# A minibinder at the surface of a Brassica Sina-like RING protein

The target is a Sina-like RING finger domain-containing E3 ubiquitin-protein ligase from Brassica, possibly a single domain of it, with the sequence: MEGCSEDENGSNNSITQKRQRTSTESEEKKKRTGTLLDLDATDCPVCFDSLTIPIFQCENGHIACSTCCGKLSQKCATCSLPTLSRNRALERILELLTVPCPNAGCSQTVPYAETSTHVNHCAYTHRPCPFS

The starting design is a 93-residue minibinder: NPPSSFELYRVRIEIYRNGRLIKIRDASNFIKLVPGLIIESEALRRKLMRYLRENLSFIMYVYDKKTNRLRARMTGRREKGRNVTKAELIPPQ

This is the structural model for those sequences.
């Protein structure tokens, strides 16, 4: 833990102000992403809350959120086998999903993990639906 | 008589539009079996209310996980701009 690496590089500091980070942003247009249209599809099958990472599974592939695993003493709600393993594949899929904002009037889609934060700070929070 | 507590039940929810079944949700949920039926999950309560706001109706069946016997039934529908829910406990056999 003592990695105090202190010495600055040589003082041959050129005045070049190249911003070298813009090239990575131009490649994001080709990412494979998906927007989830059925918001029920990623619910915890025990509590119906939106699944959050970590996601646990039993040997039969039944899943639960960490809160439910705690309430069930790490046993599957369906088959009672242990829920001690994480479902990393589903966790990665959730990291790539976007979700339409549920607030009426909002046309934004947001990353799955940011849905709660967006919903509570969206410009359409608590607004009457203009199209009801 | 032990005090009622939230216990895990198997839950089946049937969702209807204009009397036609359009969706079935199967899950497990923590429920307190008292008159009026109390659902622990706020998320599930919000989803049921959302169905009603969309002019859907639902029937939720609550089954004992050990015996698979029906223990409760809750219905919900929207009538004249008002949400109407009714819960019924089924006596054990």
């Amino acid at each position: 833990m003592e990695g105090c690496s202190e010495d600055e590089n040589g003082s041959n500091n050129s005045i070049t102000q190249k911003r070298q980070r813009t090239s990575t942003e131009s490649e994001e247009k080709k990412k494979r992403t998906g927007t989830l249209l059925d918001l029920d599809a990623t619910d915890c099958p025990v509590c119906f809350d939106s699944l959050t990472i970590p996601i646990f599974q039993c040997e039969n592939g039944h899943i639960a959120c960490s809160t439910c695993c705690g309430k069930l003493s790490q046993k599957c709600a369906t088959c009672s086998l242990p829920t001690l393993s994480r479902n990393r594949a589903l966790e990665r899929i959730l990291e790539l999903l976007t979700v339409p904002c549920p607030n009426a009037g909002c046309s934004q889609t947001v990353p799955y993990a940011e849905t709660s934060t967006h919903v509570n700070h969206c410009a359409y929070t608590h607004r009457p639906c203009p199209f009801s | 008589n032990p005090p009622s507590s939230f216990e895990l039940y198997r839950v089946r929810i049937e969702i209807y539009r204009n009397g036609r079944l359009i969706k079935i949700r199967d899950a497990s949920n923590f429920i307190k079996l008292v008159p009026g039926l109390i659902i622990e999950s706020e998320a599930l309560r919000r989803k049921l209310m959302r169905y009603l706001r969309e002019n859907l109706s639902f029937i939720m069946y609550v089954y004992d996980k050990k015996t698979n016997r029906l223990r409760a039934r809750m219905t919900g529908r929207r009538e004249k701009g008002r949400n109407v829910t009714k819960a019924e406990l089924i006596p054990p056999q």

The site on the target comprises an acidic patch (Asp38, Asp40 and Asp43, around Leu39), a loop running from Pro45 through Val46, Cys47 and Phe48 to Asp49, and a flank formed by helical Lys71 and Leu72 with loop residues Ala77 and Thr78. All structures and outcomes here are inferred from computational predictions, and none is measured. Each trial makes one replacement in the incumbent, the best binder so far.

## The first helix and second strand of the binder

Trial 1 makes the replacement Lys47Met in the binder's first helix, where the lysine forms salt bridges with target Asp40 and Asp43. The variant is predicted to bind more loosely than the incumbent and is set aside. No reliable pose emerges, but methionine has no charge, so the loss of electrostatic pairing is a reasonable explanation.

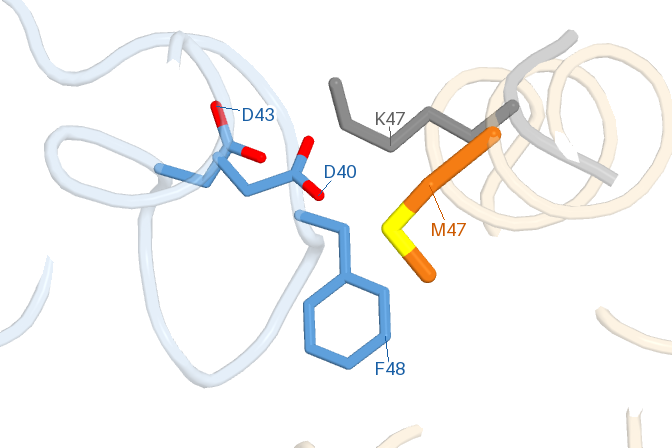
Lys47Met beside target Asp40, Asp43 and Phe48, with the old side chain in gray, the new one in orange and target residues in blue. Here and below, any dashes link polar atoms that lie close in one sampled model; only those that persist from model to model count as bonds in the text.

Trial 2 tests Asn29Tyr on the second strand, where the asparagine hydrogen-bonds to the backbone of target Val46. With this replacement, the binder is expected to bind far less tightly, and the incumbent stands. The pose is again too uncertain to interpret, although an aromatic ring may simply be too large so close to the target's main chain.

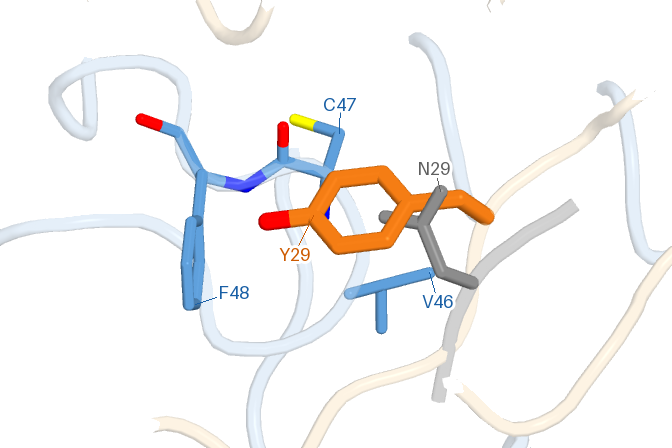
Asn29Tyr with target Val46, Cys47 and Phe48.

Trial 3 introduces Ala43Gly in the first helix, removing a methyl group that rests against target Asp49. Predicted affinity goes up, and the variant becomes the incumbent. The glycine only grazes target residues 47 to 49, but binder Leu44 gains a main-chain hydrogen bond with target Cys47, and binder Arg46 a salt bridge with target Asp49. Binder Arg50 loses its pairing with target Asp40. Glycine usually destabilizes a helix, yet here it seems to let the helix settle closer to the target loop.

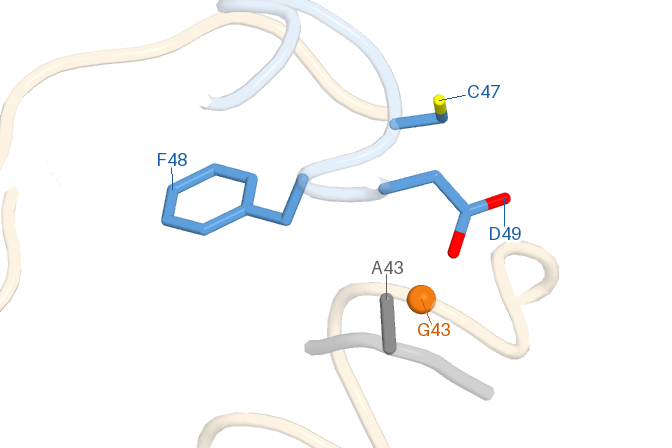
Ala43Gly with target Cys47, Phe48 and Asp49.

Trial 4, Asn29Thr, returns to the asparagine bonded to the backbone of target Val46. Engagement with the target is predicted to strengthen, and the threonine is carried forward. The hydrogen bond survives, while binder Ser28 now lies against target Ala77 and binder Lys65 bonds to the backbone of target Thr78. Threonine is compact and, being β-branched, well suited to a strand, so it may seat this edge better than asparagine while avoiding the bulk of tyrosine.

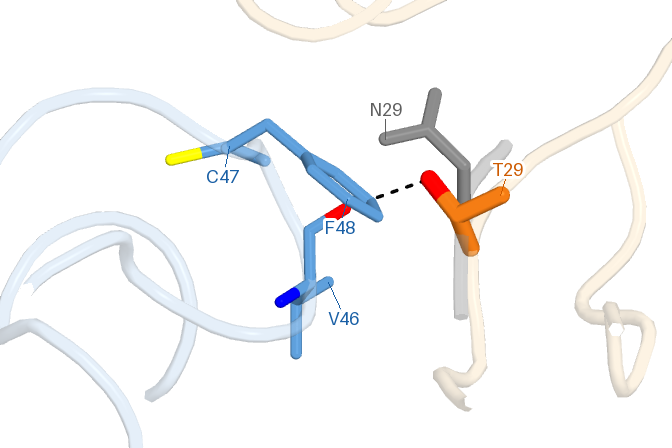
Asn29Thr with target Val46, Cys47 and Phe48.

Trial 5 makes the adjacent replacement Ser28Leu, at the serine in contact with target Ala77. The modeled complex suggests much looser binding, so serine stays. Leucine touches both Ala77 and Thr78 of the target, but binder Lys65 loses its hydrogen bond to the Thr78 backbone. The larger side chain probably holds this target loop away from the binder.

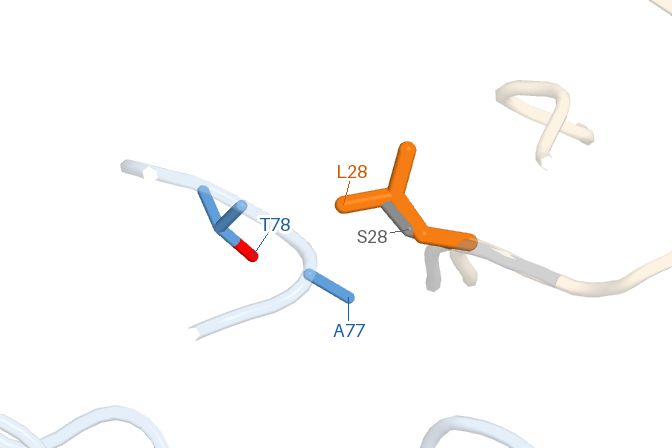
Ser28Leu with target Ala77 and Thr78.

## The acidic patch and the Phe48 loop of the target

Trial 6 tests Lys23Glu on the second strand, where the lysine forms salt bridges with target Asp38 and Asp40. The replacement is expected to lower affinity and is not kept. Glutamate finds no stable partner, and binder Arg25 loses its salt bridge with target Asp43, while binder Ile13 leaves target Phe48. New contacts elsewhere, including binder Arg50 with target Asp40, do not compensate. Repulsion between the glutamate and the aspartates is the likely cause.

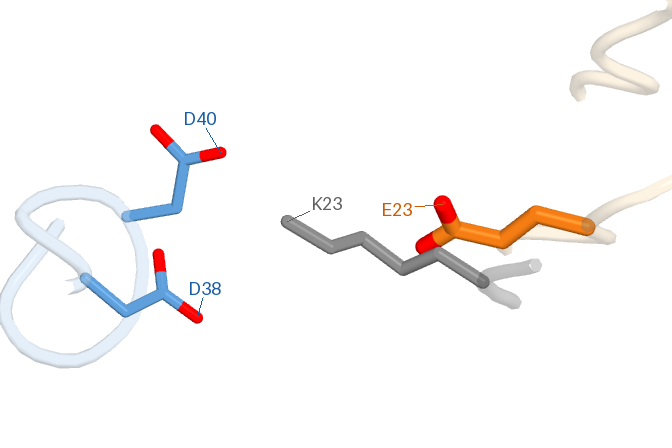
Lys23Glu with target Asp38 and Asp40.

Trial 7 introduces Gly43Lys, where the glycine lightly brushes target Cys47, Phe48 and Asp49. The variant is predicted to be a looser binder than the incumbent, and glycine is retained. Lysine lies against target Phe48 and Asp49 without forming a salt bridge, and the pairing of binder Arg46 with Asp49 disappears. Binder Thr29 gains contact with target Phe48 as Ile13 loses it, and binder Arg50 regains target Asp40. As with alanine, a side chain here appears to obstruct the helix's approach.

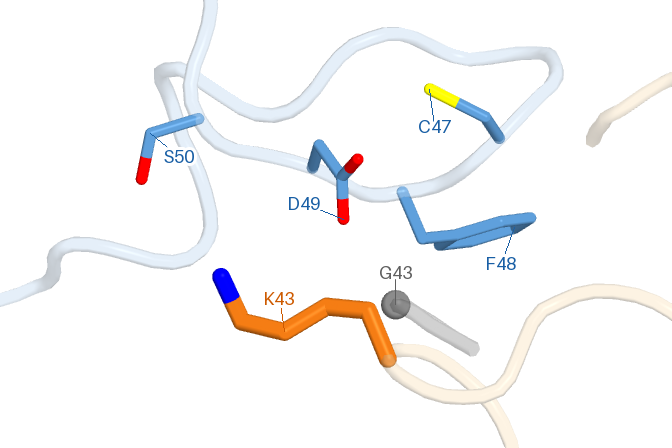
Gly43Lys with target Cys47, Phe48, Asp49 and Ser50.

Trial 8 makes the replacement Tyr51Leu in the first helix, where the tyrosine both rests on target Asp40 and hydrogen-bonds to it. With leucine, the binder is expected to bind much less tightly, and the incumbent is unchanged. The pose shifts, leaving the leucine against target Thr35. Leucine cannot donate a hydrogen bond to a carboxylate, which suggests that the tyrosine helps fix the binder's position on the acidic patch.

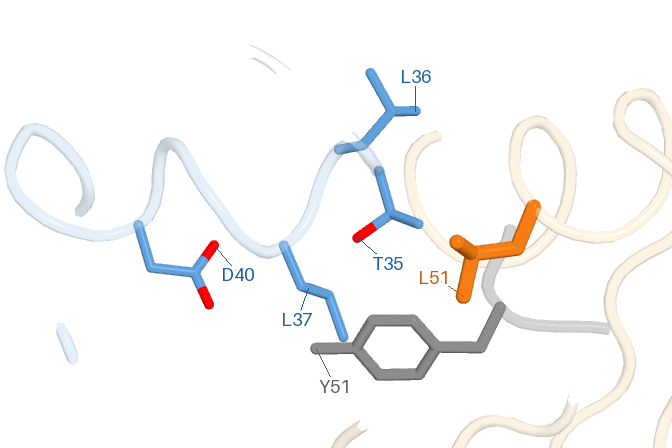
Tyr51Leu with target Thr35, Leu36, Leu37 and Asp40.

Trial 9 tests Leu44Phe, at a leucine that contacts target Phe48 and shares a main-chain hydrogen bond with target Cys47. Predicted affinity stays about the same, so leucine remains. Phenylalanine preserves these interactions and adds packing against Cys47, while binder Lys47 comes to touch target Phe48. Either hydrophobic side chain seems adequate, and the main-chain bond requires neither in particular.

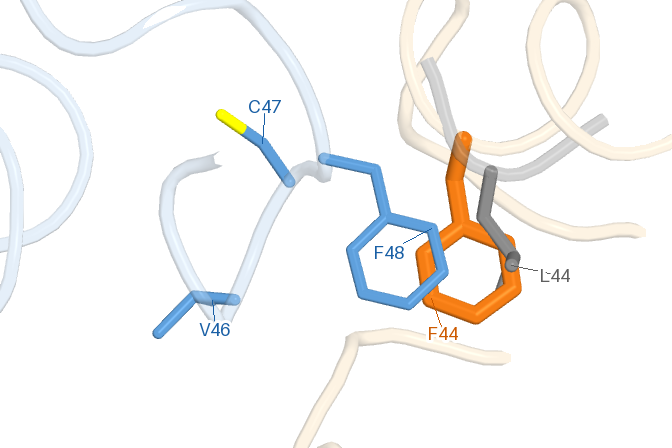
Leu44Phe with target Val46, Cys47 and Phe48.

Trial 10 introduces Arg25Lys on the second strand. The arginine forms salt bridges with target Asp40 and Asp43, bonds to the Asp40 backbone, and lies against Asp40 and Phe48. Engagement with the target is predicted to weaken, and arginine is kept. Lysine makes only glancing contact with Asp40 and Phe48, and binder Lys65 loses its bond to target Thr78. Since the charge is unchanged, the difference probably lies in the reach and multiple hydrogen-bond donors of arginine's flat guanidinium group.

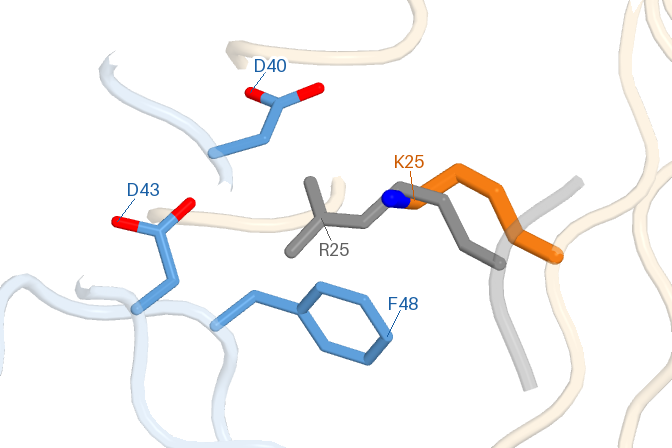
Arg25Lys with target Asp40, Asp43 and Phe48.

## The hydrophobic contacts and their surroundings

Trial 11 makes the replacement Arg53Lys in the first helix, where the arginine touches target Phe131, outside the main site. The modeled complex suggests essentially unchanged binding, and the incumbent stands. Lysine has no persistent contact with the target, so the interaction with Phe131 appears dispensable.

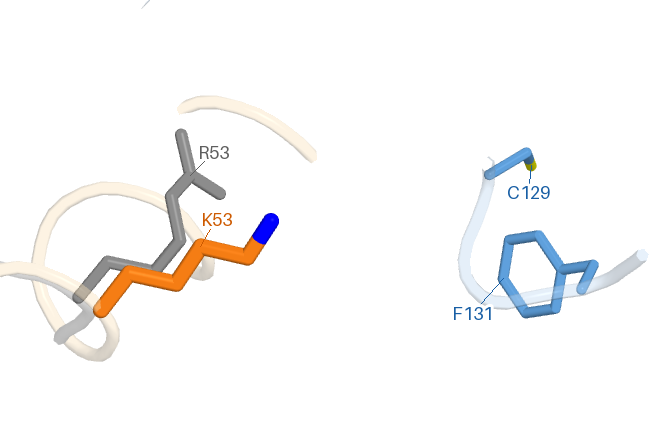
Arg53Lys with target Cys129 and Phe131.

Trial 12 tests Ser41Met in the loop before the first helix, where the serine touches target Cys47 and hydrogen-bonds to its backbone. The replacement is expected to raise affinity, and this variant becomes the incumbent. Methionine gives up the hydrogen bond but still packs against Cys47. Binder Thr29 gains contact with target Phe48, while binder Glu40 loses its salt bridge with target Lys71. A flexible nonpolar side chain may fit the cysteine well enough to outweigh these polar losses.

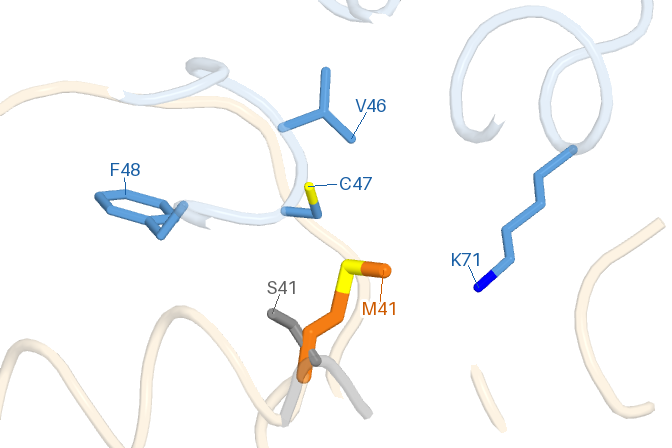
Ser41Met with target Val46, Cys47, Phe48 and Lys71.

Trial 13 introduces Leu8Asp on the first strand, where the leucine sits against target Leu72 and Ala77. The variant is predicted to bind far more loosely and is discarded. Aspartate makes no lasting contact, and binder Thr29 loses its hold on target Phe48. A short, charged side chain cannot replace the hydrophobic packing and is probably costly to desolvate beside this nonpolar surface.

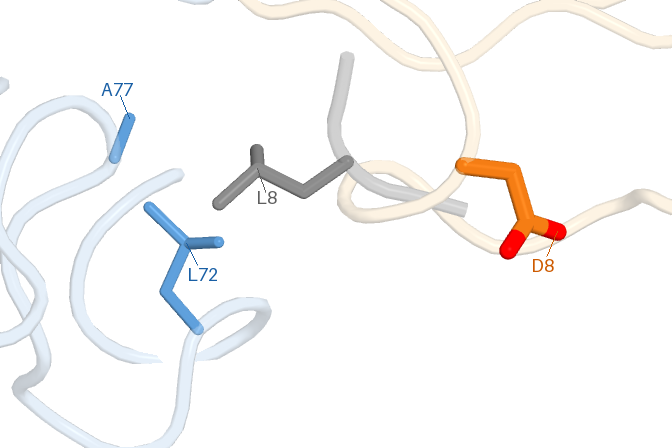
Leu8Asp with target Leu72 and Ala77.

Trial 14 makes the replacement Ser4Pro in the binder's N-terminal loop, where the serine has no regular target partner. With proline, the binder is expected to bind about as tightly, and serine is retained. Proline also stays clear of the target, and a new contact between binder Arg50 and target Pro102 brings no evident benefit.

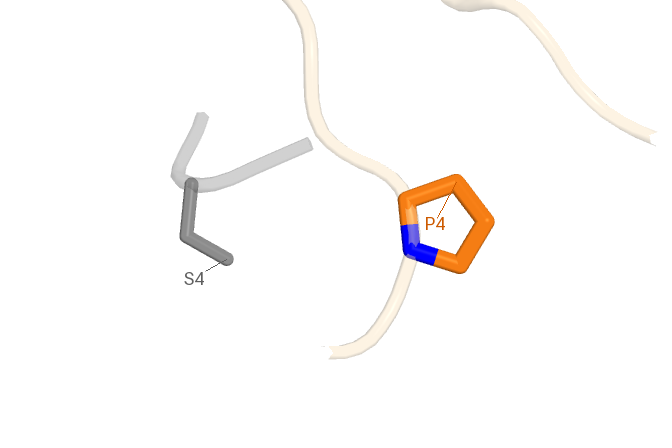
Ser4Pro, with the old binder laid onto the new pose and no target residue near enough to be drawn.

## The first helix and the rim of the interface

Trial 15, Gly43Arg, revisits the glycine that skims target Cys47, Phe48 and Asp49. Predicted affinity falls sharply, so glycine stays. Arginine forms a salt bridge with target Asp49 and bonds to the Cys47 backbone, but the pose shifts. Binder Val11, Ile15 and Ile22 meet target Phe48, Leu36 and Leu37, respectively, while binder Leu8 and Ser28 leave target Ala77 and binder Lys23 leaves target Asp38. Together with alanine and lysine, this suggests that room for the helix matters more than any bond a side chain makes here.

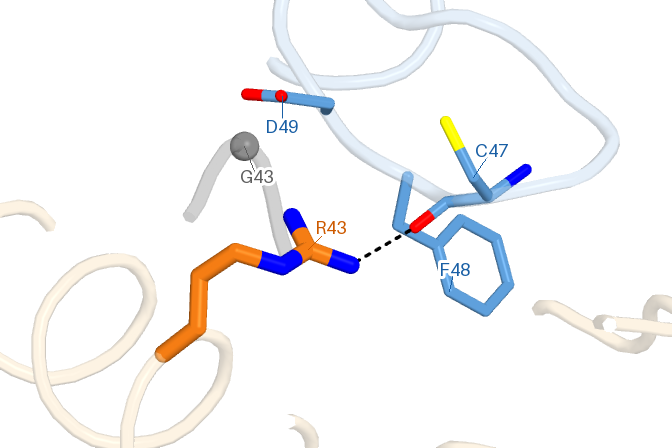
Gly43Arg with target Cys47, Phe48 and Asp49, the old binder laid onto the new pose.

Trial 16 tests Leu37Glu on the third strand, at a leucine with no consistent target contact. Engagement is predicted to remain roughly steady, and the replacement is not adopted. Glutamate likewise stays off the target. Binder Met41 loses its packing against target Cys47 at no clear cost, so that contact alone may not explain the earlier predicted gain from methionine.

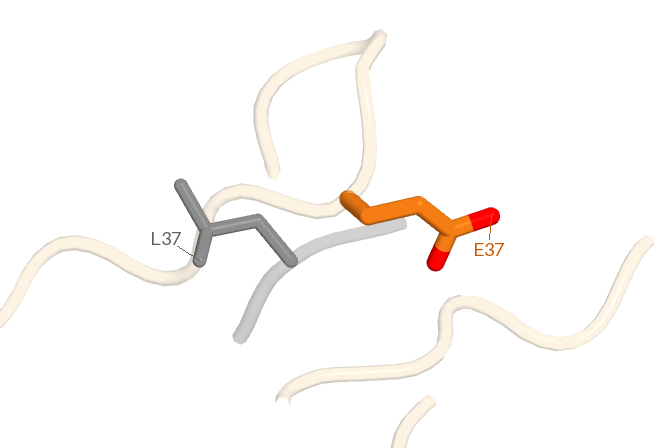
Leu37Glu, with no target residue near enough to be drawn.

Trial 17 introduces Arg50Gln in the first helix, where the arginine now only grazes target Leu39. The modeled complex suggests little change in binding, and arginine remains. Glutamine has no stable target contact, so positive charge appears unnecessary here in the incumbent's pose.

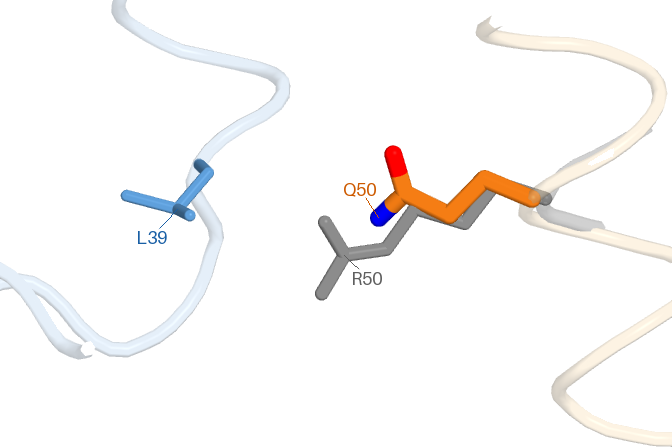
Arg50Gln with target Leu39.

Trial 18 makes the replacement Arg50Lys at the same marginal contact with target Leu39. It is expected to leave affinity largely intact, and the incumbent stands. Lysine does not engage the target, and at target Lys71 binder Pro2 gains a contact as binder Phe30 loses one. The similar results for arginine, glutamine and lysine point to a peripheral position.

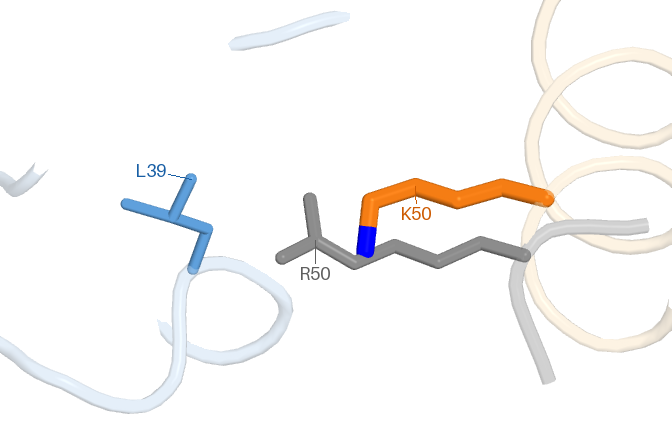
Arg50Lys with target Leu39.

## What the target asks of a binder

The best design is the incumbent from trial 12, carrying Ala43Gly, Asn29Thr and Ser41Met. It has a confidently modeled interface and is predicted to bind far better than the starting design.

Its sequence is: NPPSSFELYRVRIEIYRNGRLIKIRDASTFIKLVPGLIIEMEGLRRKLMRYLRENLSFIMYVYDKKTNRLRARMTGRREKGRNVTKAELIPPQ

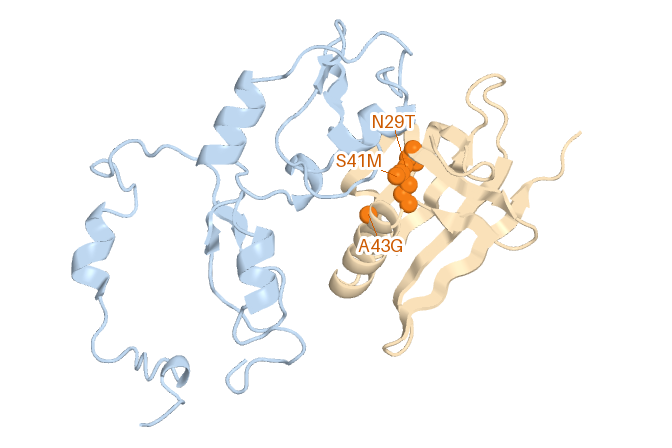
The final complex, with the target in pale blue, the binder in pale orange and the side chains that differ from the start as orange spheres.

At the target's acidic patch, the predictions favor positive charges at binder positions 23 and 47, arginine specifically at 25, and a hydrogen-bonding tyrosine at 51. Along the target's Val46 to Asp49 loop, they favor a close approach, with glycine at binder position 43, a compact threonine at 29, methionine over serine at 41, and leucine or phenylalanine at 44. On the flank around target Leu72 and Ala77, they favor a hydrophobic residue at binder position 8 and a small one at 28. Binder Ile13, Ala27, Phe30, Arg46 and Lys65 also contact the target but remain untested, whereas positions 4, 37, 50 and 53 tolerate the replacements tried.

The predictions argue against removing or reversing positive charge opposite the aspartates, replacing the tyrosine at binder position 51 with a nonpolar residue, putting a carboxylate on the hydrophobic flank, and adding bulk at binder positions 28, 29 or 43, even where the larger side chain makes new contacts of its own.